# Varying a nanobody's interface with LolD

The surface that this nanobody covered on LolD combined a largely hydrophobic helical patch with loops bearing aromatic and charged side chains. LolD is the ATP-binding protein of the bacterial lipoprotein-releasing system. All structures and binding effects described here were computed rather than measured.

Target sequence: MRGIDLEVKGGEAVAIVGVSGAGKSTLLHLLAGLDRPTAGKIELQGQSYQALSDEQLARVRARSIGIVYQAHHLLPEFTALENVMMPALIARHDQKDADKTARELLSDVGLAHRLTHRPGELSGGEQQRVAIARALALSPELLLADEPTGNLDMKTSEGVHELLSELQARRGLTLVIVTHNEHLAAAMEHTVRLVDGHLE

Starting nanobody sequence: EVQVVESGGGLVQPGGSLRLSCAASGFSLSEGMWAMGWYRQAPGNQHERVAIIYRKTSPIYPDSVKGRFTISRDNAKNTGYLQMNSLKSEDTAVYYCAAHRLSEPPGNYWGQGTQVTVSS

Here is the predicted structure of the unmutated complex.
């Protein structure tokens, strides 16, 4: 990855767009703290990732970041409620608290009456809304979305993007969406373009 | 390569006990965002989850087996267990162990299954 300079302030929403093969996967790894940039500077929420120790970067990964993938990756053997609860149960949160938080998150994504449905009983848009709720289960400071509507038709994609924007504003999240959909990206607070490994 | 392998199935009389083992490789049960579950499938039926453990202190069971089945794990051996007591003929099924990854990205890893038959 060439030297990339990117600054995202706390509570901001940024869309990153670019052509296929422009290094979006590499950029997501850097933003998630999985790799350290070889050149350039990534600053999120007032922190330069290059300045963090390995231990500090590991804590960022463990506590601060929710990720939404293009494929929802819901566990088909689990209900919507169970899928959203799991991160909290693994983190050893109290089961009653995990249940309460998961119900609130599913209500926030418009699925309060779908709690007991399994992924096979949900539409693609509903599945992605459950995945978004799951990504918020540990109250992350940063929500990172990799083509979150790439498998959806345009109308459903607009609904999911509206949901992400509403959640970002209401919860004060820092939101980074990586997408090839420039129409939906233009509705976000900031849009940057990745061309041949360079931001414009 | 992530794998789980079941063992310990067999034939047992009603009221008897059996302990299934699930050996994990390619990942550590004590690290990351993993859960371990036990499922069963009788012929013609879908999988039924009979136990799941998120950490060693948080097992969940359906009413059909609650009080009779106990899930546990031994992190040193990287192995999960299902203790089945007071077995009934309706417990006859192929039992599967599954490892569920909950991040980076989420996914399921299934064992091959072990037959449990409860018959007099």
């Amino acid at each position: 990855m060439r030297g990339i300079d990117l600054e995202v302030k706390g509570g901001e929403a940024v869309a990153i767009v670019g052509v296929s093969g422009a290094g979006k996967s590499t950029l997501l790894h850097l933003l998630a703290g999985l790799d350290r940039p070889t050149a350039g500077k990534i600053e999120l929420q007032g922190q330069s990732y290059q300045a963090l120790s390995d231990e500090q970067l590991a804590r960022v990964r463990a506590r601060s970041i929710g990720i939404v993938y293009q494929a929802h990756h819901l566990l088909p053997e689990f209900t919507a409620l169970e899928n959203v609860m799991m991160p909290a149960l693994i983190a050893r949160h109290d089961q009653k608290d995990a249940d309460k938080t998961a119900r609130e998150l599913l209500s926030d994504v418009g699925l309060a009456h779908r709690l007991t449905h399994r992924p096979g009983e949900l539409s693609g848009g509903e599945q992605q809304r459950v995945a978004i709720a799951r990504a918020l289960a540990l109250s992350p400071e940063l929500l990172l979305a990799d083509e979150p509507t790439g498998n959806l038709d345009m109308k459903t994609s607009e609904g999911v993007h509206e949901l992400l924007s509403e959640l970002q504003a209401r919860r004060g999240l820092t939101l980074v969406i990586v997408t090839h959909n420039e129409h939906l990206a233009a509705a976000m607070e900031h849009t940057v373009r990745l061309v041949d490994g360079h931001l414009e | 390569e992530v794998q789980v392998v079941e063992s310990g199935g067999g034939l047992v009389q009603p009221g008897g006990s059996l302990r299934l083992s699930c050996a994990a490789s390619g990942f550590s049960l004590s690290e990351g965002m993993w859960a371990m579950g036990w499922y069963r499938q009788a012929p013609g039926n879908q999988h039924e989850r009979v136990a799941i453990i998120y950490r060693k202190t948080s097992p969940i069971y359906p009413d059909s087996v609650k009080g009779r089945f106990t899930i546990s794990r031994d992190n040193a051996k990287n192995t999960g267990y299902l203790q089945m007591n007071s077995l009934k003929s309706e417990d006859t099924a192929v039992y599967y162990c599954a490892a569920h990854r909950l991040s980076e990205p989420p996914g399921n890893y299934w064992g091959q299954g072990t037959q449990v038959t409860v018959s007099s």

Residues were numbered sequentially along each chain, not by an antibody scheme. Each variant made one change to the parent sequence, meaning the best design up to that point.

## The helical patch and its flanking loops

The first change was I60→R in CDR2, where the isoleucine only grazed target Q95. Set against the parent sequence, the variant was inferior in predicted binding. No reliable pose emerged, so the contacts offered no explanation.

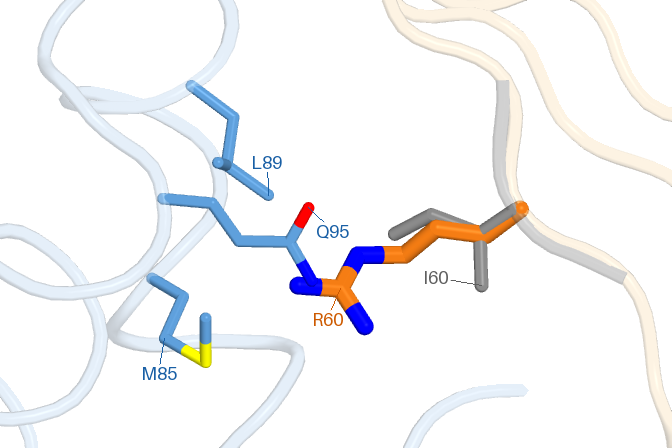
I60→R near target M85, L89 and Q95, with the old side chain in gray, the new one in orange and target residues in blue. In every panel, a dashed line is a polar contact in that particular model; some don't hold up in repeat predictions, and the text doesn't count them.

In CDR1, M33→K replaced a methionine resting against target P87 and I90. The change loosened modelled binding. The lysine's position was uncertain, but its charge probably suited these nonpolar neighbors poorly.

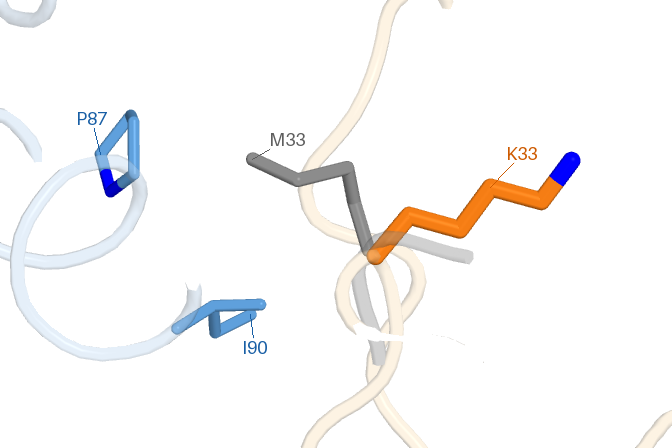
M33→K beside target P87 and I90.

P105→R replaced a CDR3 proline that lay against target Y69 and H73. Compared with the parent sequence, the variant was predicted to bind more weakly. Its pose was unresolved, though proline may have both stiffened the loop and fitted compactly against the two rings.

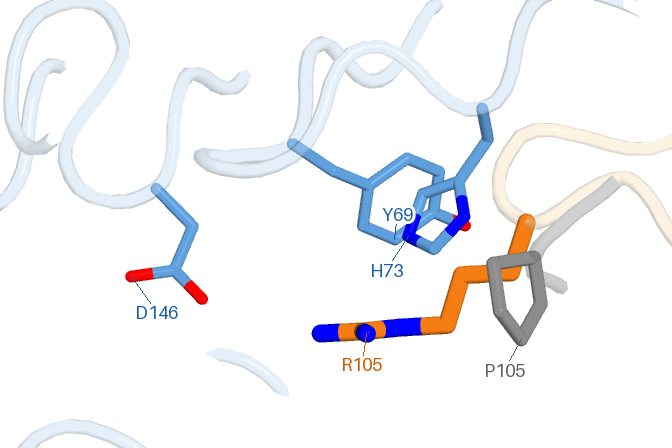
P105→R with target Y69, H73 and D146.

K56→D reversed the charge of a CDR2 residue that had no consistent target contact. This variant was expected to bind more tightly and became the parent sequence. The aspartate formed a salt bridge with target R92, which apparently outweighed the packing lost between binder P105 and target Y69 and between binder P106 and target R134. Even a residue that touched nothing had a charged partner within reach.

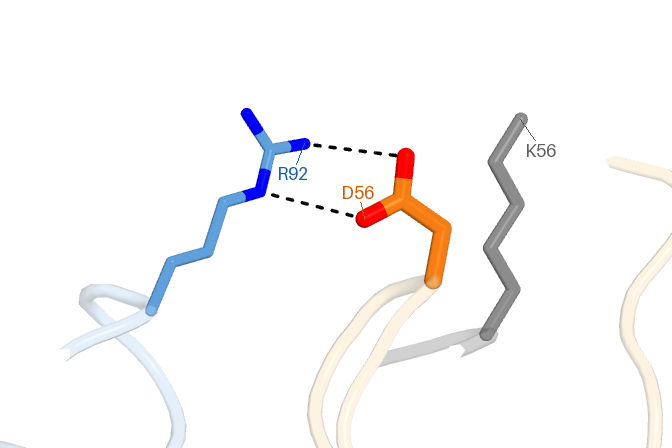
K56→D beside target R92.

## CDR3 and the target loop around E77

N108→K altered a CDR3 asparagine that brushed target L75, P76 and E77. Judged against the parent sequence, it greatly diminished predicted binding. The complex could not be modelled with confidence. Lysine may have been too long for the site, despite the nearby acid.

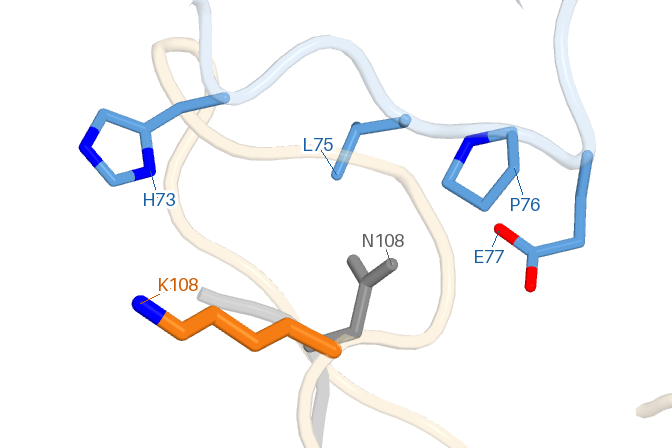
N108→K with target H73, L75, P76 and E77.

H100→W enlarged a CDR3 side chain that sat against target L75 and F78. The variant's computed binding was far inferior. No dependable pose was found, but the double ring plausibly needed more room than the site offered.

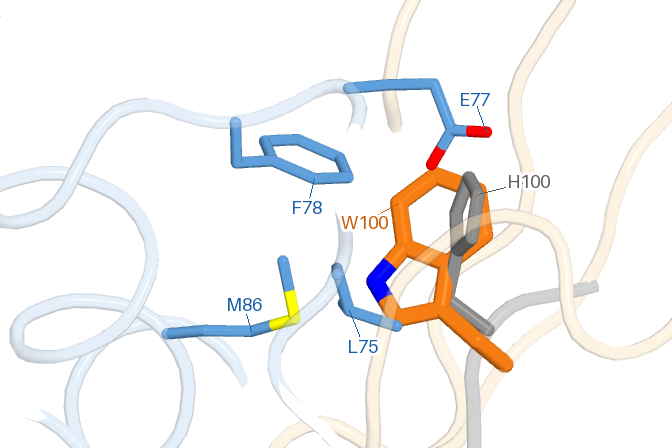
H100→W among target L75, E77, F78 and M86.

## CDR2 and the target surface around R92 and Q95

T57→D put an acid in place of a threonine that lightly touched target R92. Built into the parent sequence, it sharply loosened predicted binding. The pose was uncertain, but proximity to an arginine was evidently not enough to make a second aspartate useful.

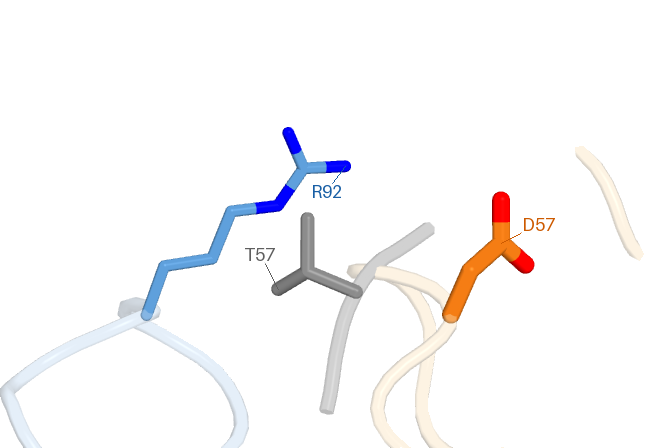
T57→D near target R92.

T57→G instead removed that side chain from beside target R92. This variant was modelled as a much weaker binder and also lacked a reliable pose. Together, the two results suggested that the branched threonine helped shape the loop or supplied a useful hydroxyl.

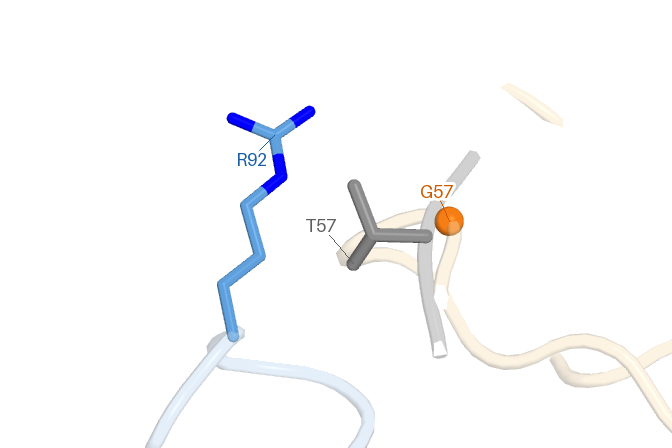
T57→G near target R92.

R55→E reversed a positive charge that lay close to the likewise positive target R92. The variant was expected to bind less tightly than the parent sequence. Yet the glutamate formed a salt bridge with target R92 and packed against it and I90, so the contacts did not explain the loss. Placing another acid next to binder D56 may have carried a cost.

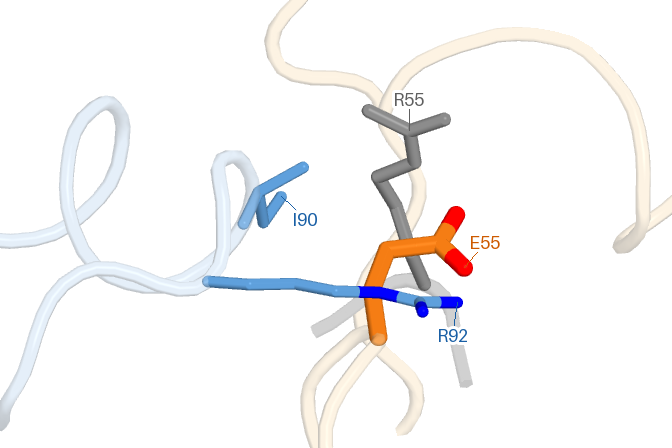
R55→E with target I90 and R92.

D56→L exchanged the aspartate paired with target R92 for a nonpolar residue. The change greatly diminished computed binding. No pose was trustworthy, but leucine cannot form a salt bridge. Since aspartate outperformed both lysine and leucine, negative charge probably mattered at this position.

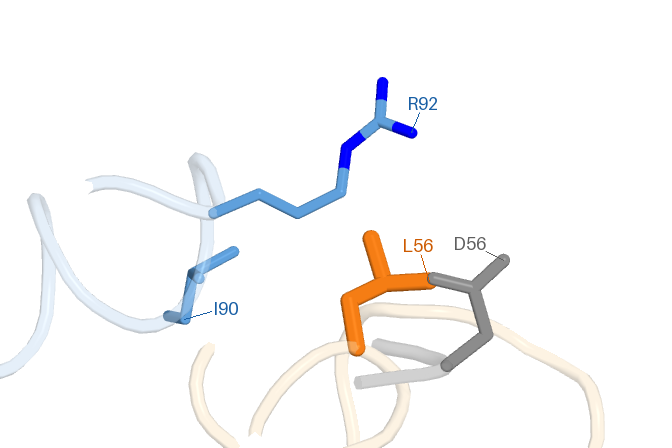
D56→L with target I90 and R92.

S58→I replaced a serine that made no lasting contact with the target. Set against the parent sequence, the variant had inferior predicted binding. It could not be placed reliably, leaving the cause open.

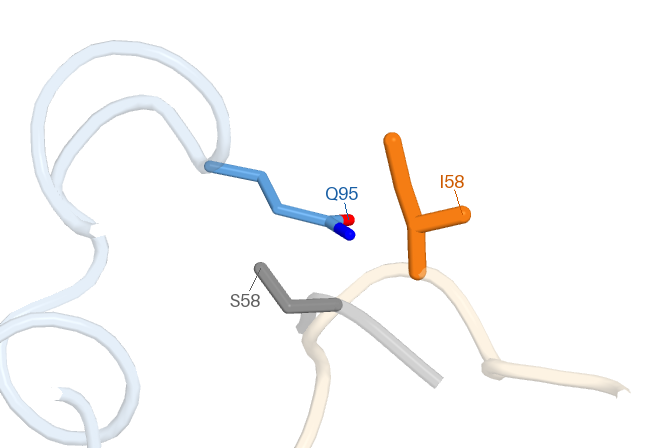
S58→I near target Q95.

S58→F put an aromatic ring at the same noncontacting position. This loosened modelled binding severely, again without a clear pose. Both replacements were larger and more hydrophobic than serine, suggesting that the loop needed a small or polar residue here.

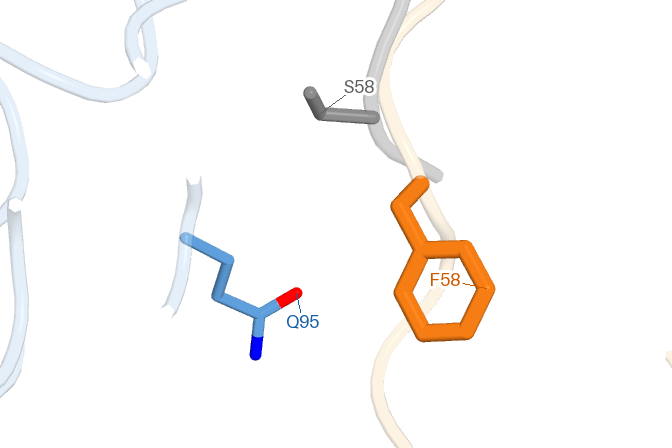
S58→F near target Q95.

I60→H changed the isoleucine that, in the current parent sequence, rested against target Q95. The variant was predicted to bind far more weakly. Its contacts were uncertain, but the losses with both histidine and arginine pointed to a preference for a nonpolar side chain.

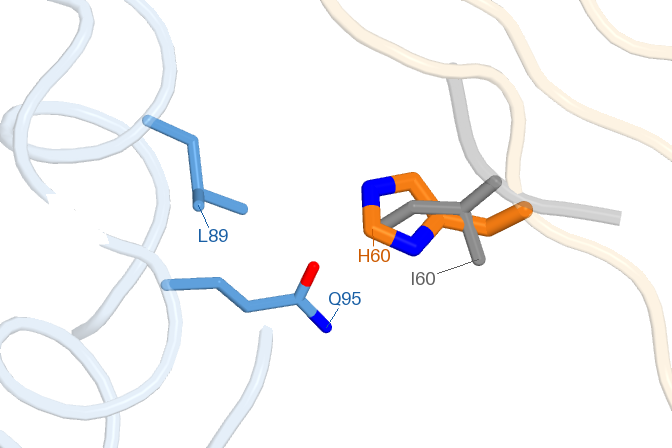
I60→H with target L89 and Q95.

## The target's hydrophobic patch and its polar edges

Y54→W enlarged the CDR2 ring that lay across target M86, L89 and I90. The variant was expected to bind less well than the parent sequence. The pose shifted, and tryptophan touched target F78, M86 and L89 but not I90. Binder S58 gained a backbone hydrogen bond to target Q95, and binder H100 met target E77. Meanwhile, binder R49 and E104 lost their packing against target F78 and L34, respectively. The larger ring seemingly forced a poor trade across the interface.

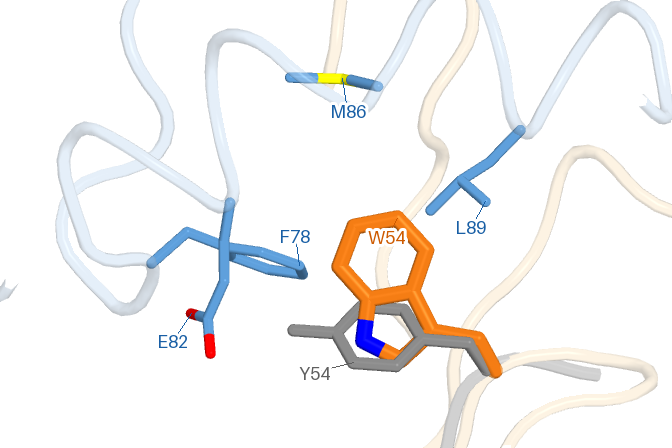
Y54→W with target F78, E82, M86 and L89.

N108→T placed a short, branched side chain where asparagine had skimmed target L75, P76 and E77. It improved predicted binding and joined D56 in the parent sequence. Threonine hydrogen-bonded to target E77 and packed against it, and binder H100 also gained contact with that glutamate. A compact hydrogen-bond donor apparently fitted here better than asparagine or the long lysine.

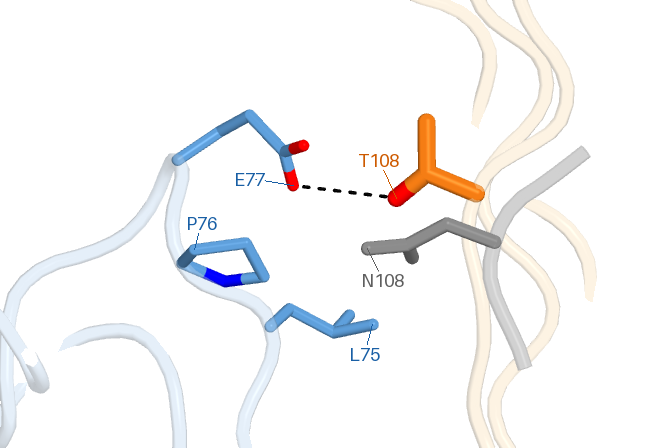
N108→T with target L75, P76 and E77.

Y54→F removed only the hydroxyl from the tyrosine covering target M86, L89 and I90. Computed binding was inferior to that of the new parent sequence. Phenylalanine kept the first two contacts but, like tryptophan, lost target I90. Tyrosine's advantage may therefore have been its ability to span all three.

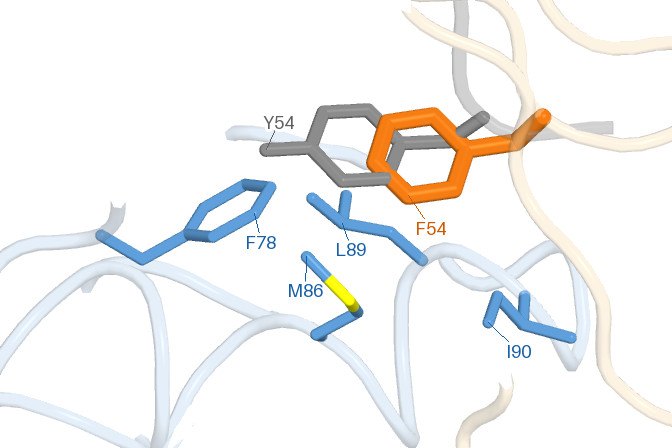
Y54→F with target F78, M86, L89 and I90.

H100→K substituted a flexible, positive side chain for the histidine now seated against target E77 and F78. The change greatly loosened predicted binding. The nanobody adopted a different pose, with the lysine against target E162. Taken with the tryptophan result, this suggested that the original site favored a modestly sized ring.

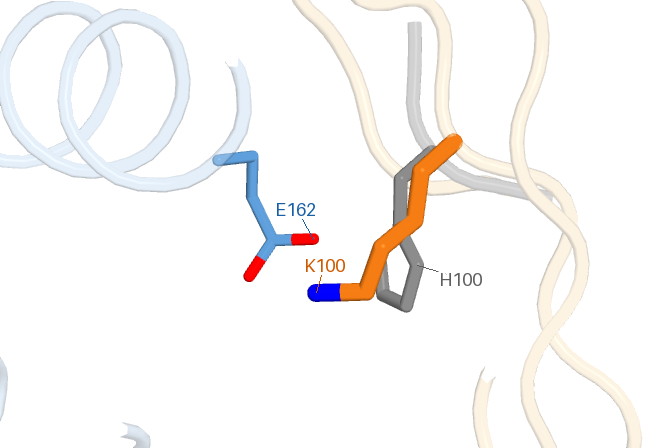
H100→K with target E162.

R55→N neutralized the CDR2 arginine, which here leaned on target I90 and remained close to the positive target R92. The variant was predicted to bind more tightly than the parent sequence and was kept. Asparagine hydrogen-bonded to the backbone of target L89 and lay against R92. It probably relieved the repulsion while supplying a hydrogen-bond donor that glutamate's side chain lacked.

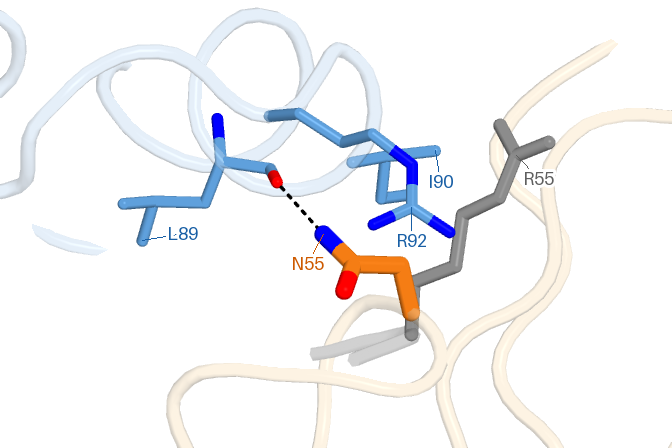
R55→N with target L89, I90 and R92.

## The whole interface

The best design combined R55→N, K56→D and N108→T, and its predicted binding was far better than that of the starting nanobody.

Final sequence: EVQVVESGGGLVQPGGSLRLSCAASGFSLSEGMWAMGWYRQAPGNQHERVAIIYNDTSPIYPDSVKGRFTISRDNAKNTGYLQMNSLKSEDTAVYYCAAHRLSEPPGTYWGQGTQVTVSS

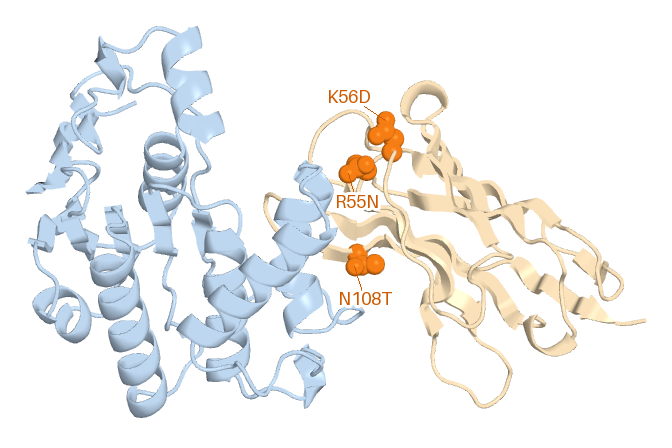
The final complex, with the target in pale blue, the nanobody in pale orange and the side chains that differ from the start as orange spheres.

Over LolD's helical patch, the predictions favored hydrophobic cover: binder M33 against target P87 and I90, and binder Y54 across target M86, L89 and I90. They also favored a nonpolar isoleucine at binder position 60, a small ring at 100 and proline at 105. Binder L102 added to the cover on the helix, while binder Y39, R49, I52 and W110 engaged the region of target E77, F78 and E82, although none of these five was varied.

At the polar edges, the predictions favored short side chains with specific partners. These were a neutral donor at binder position 55 for the backbone of target L89, an acid at 56 for target R92, and threonine at 108 for target E77. Binder T57, which hydrogen-bonded to target R92 in the final model, and the small S58 were best retained. The predictions argued against charge on the hydrophobic patch, extra bulk at binder positions 54, 58 and 100, lysine at 100 or 108, and further acids on either side of binder D56.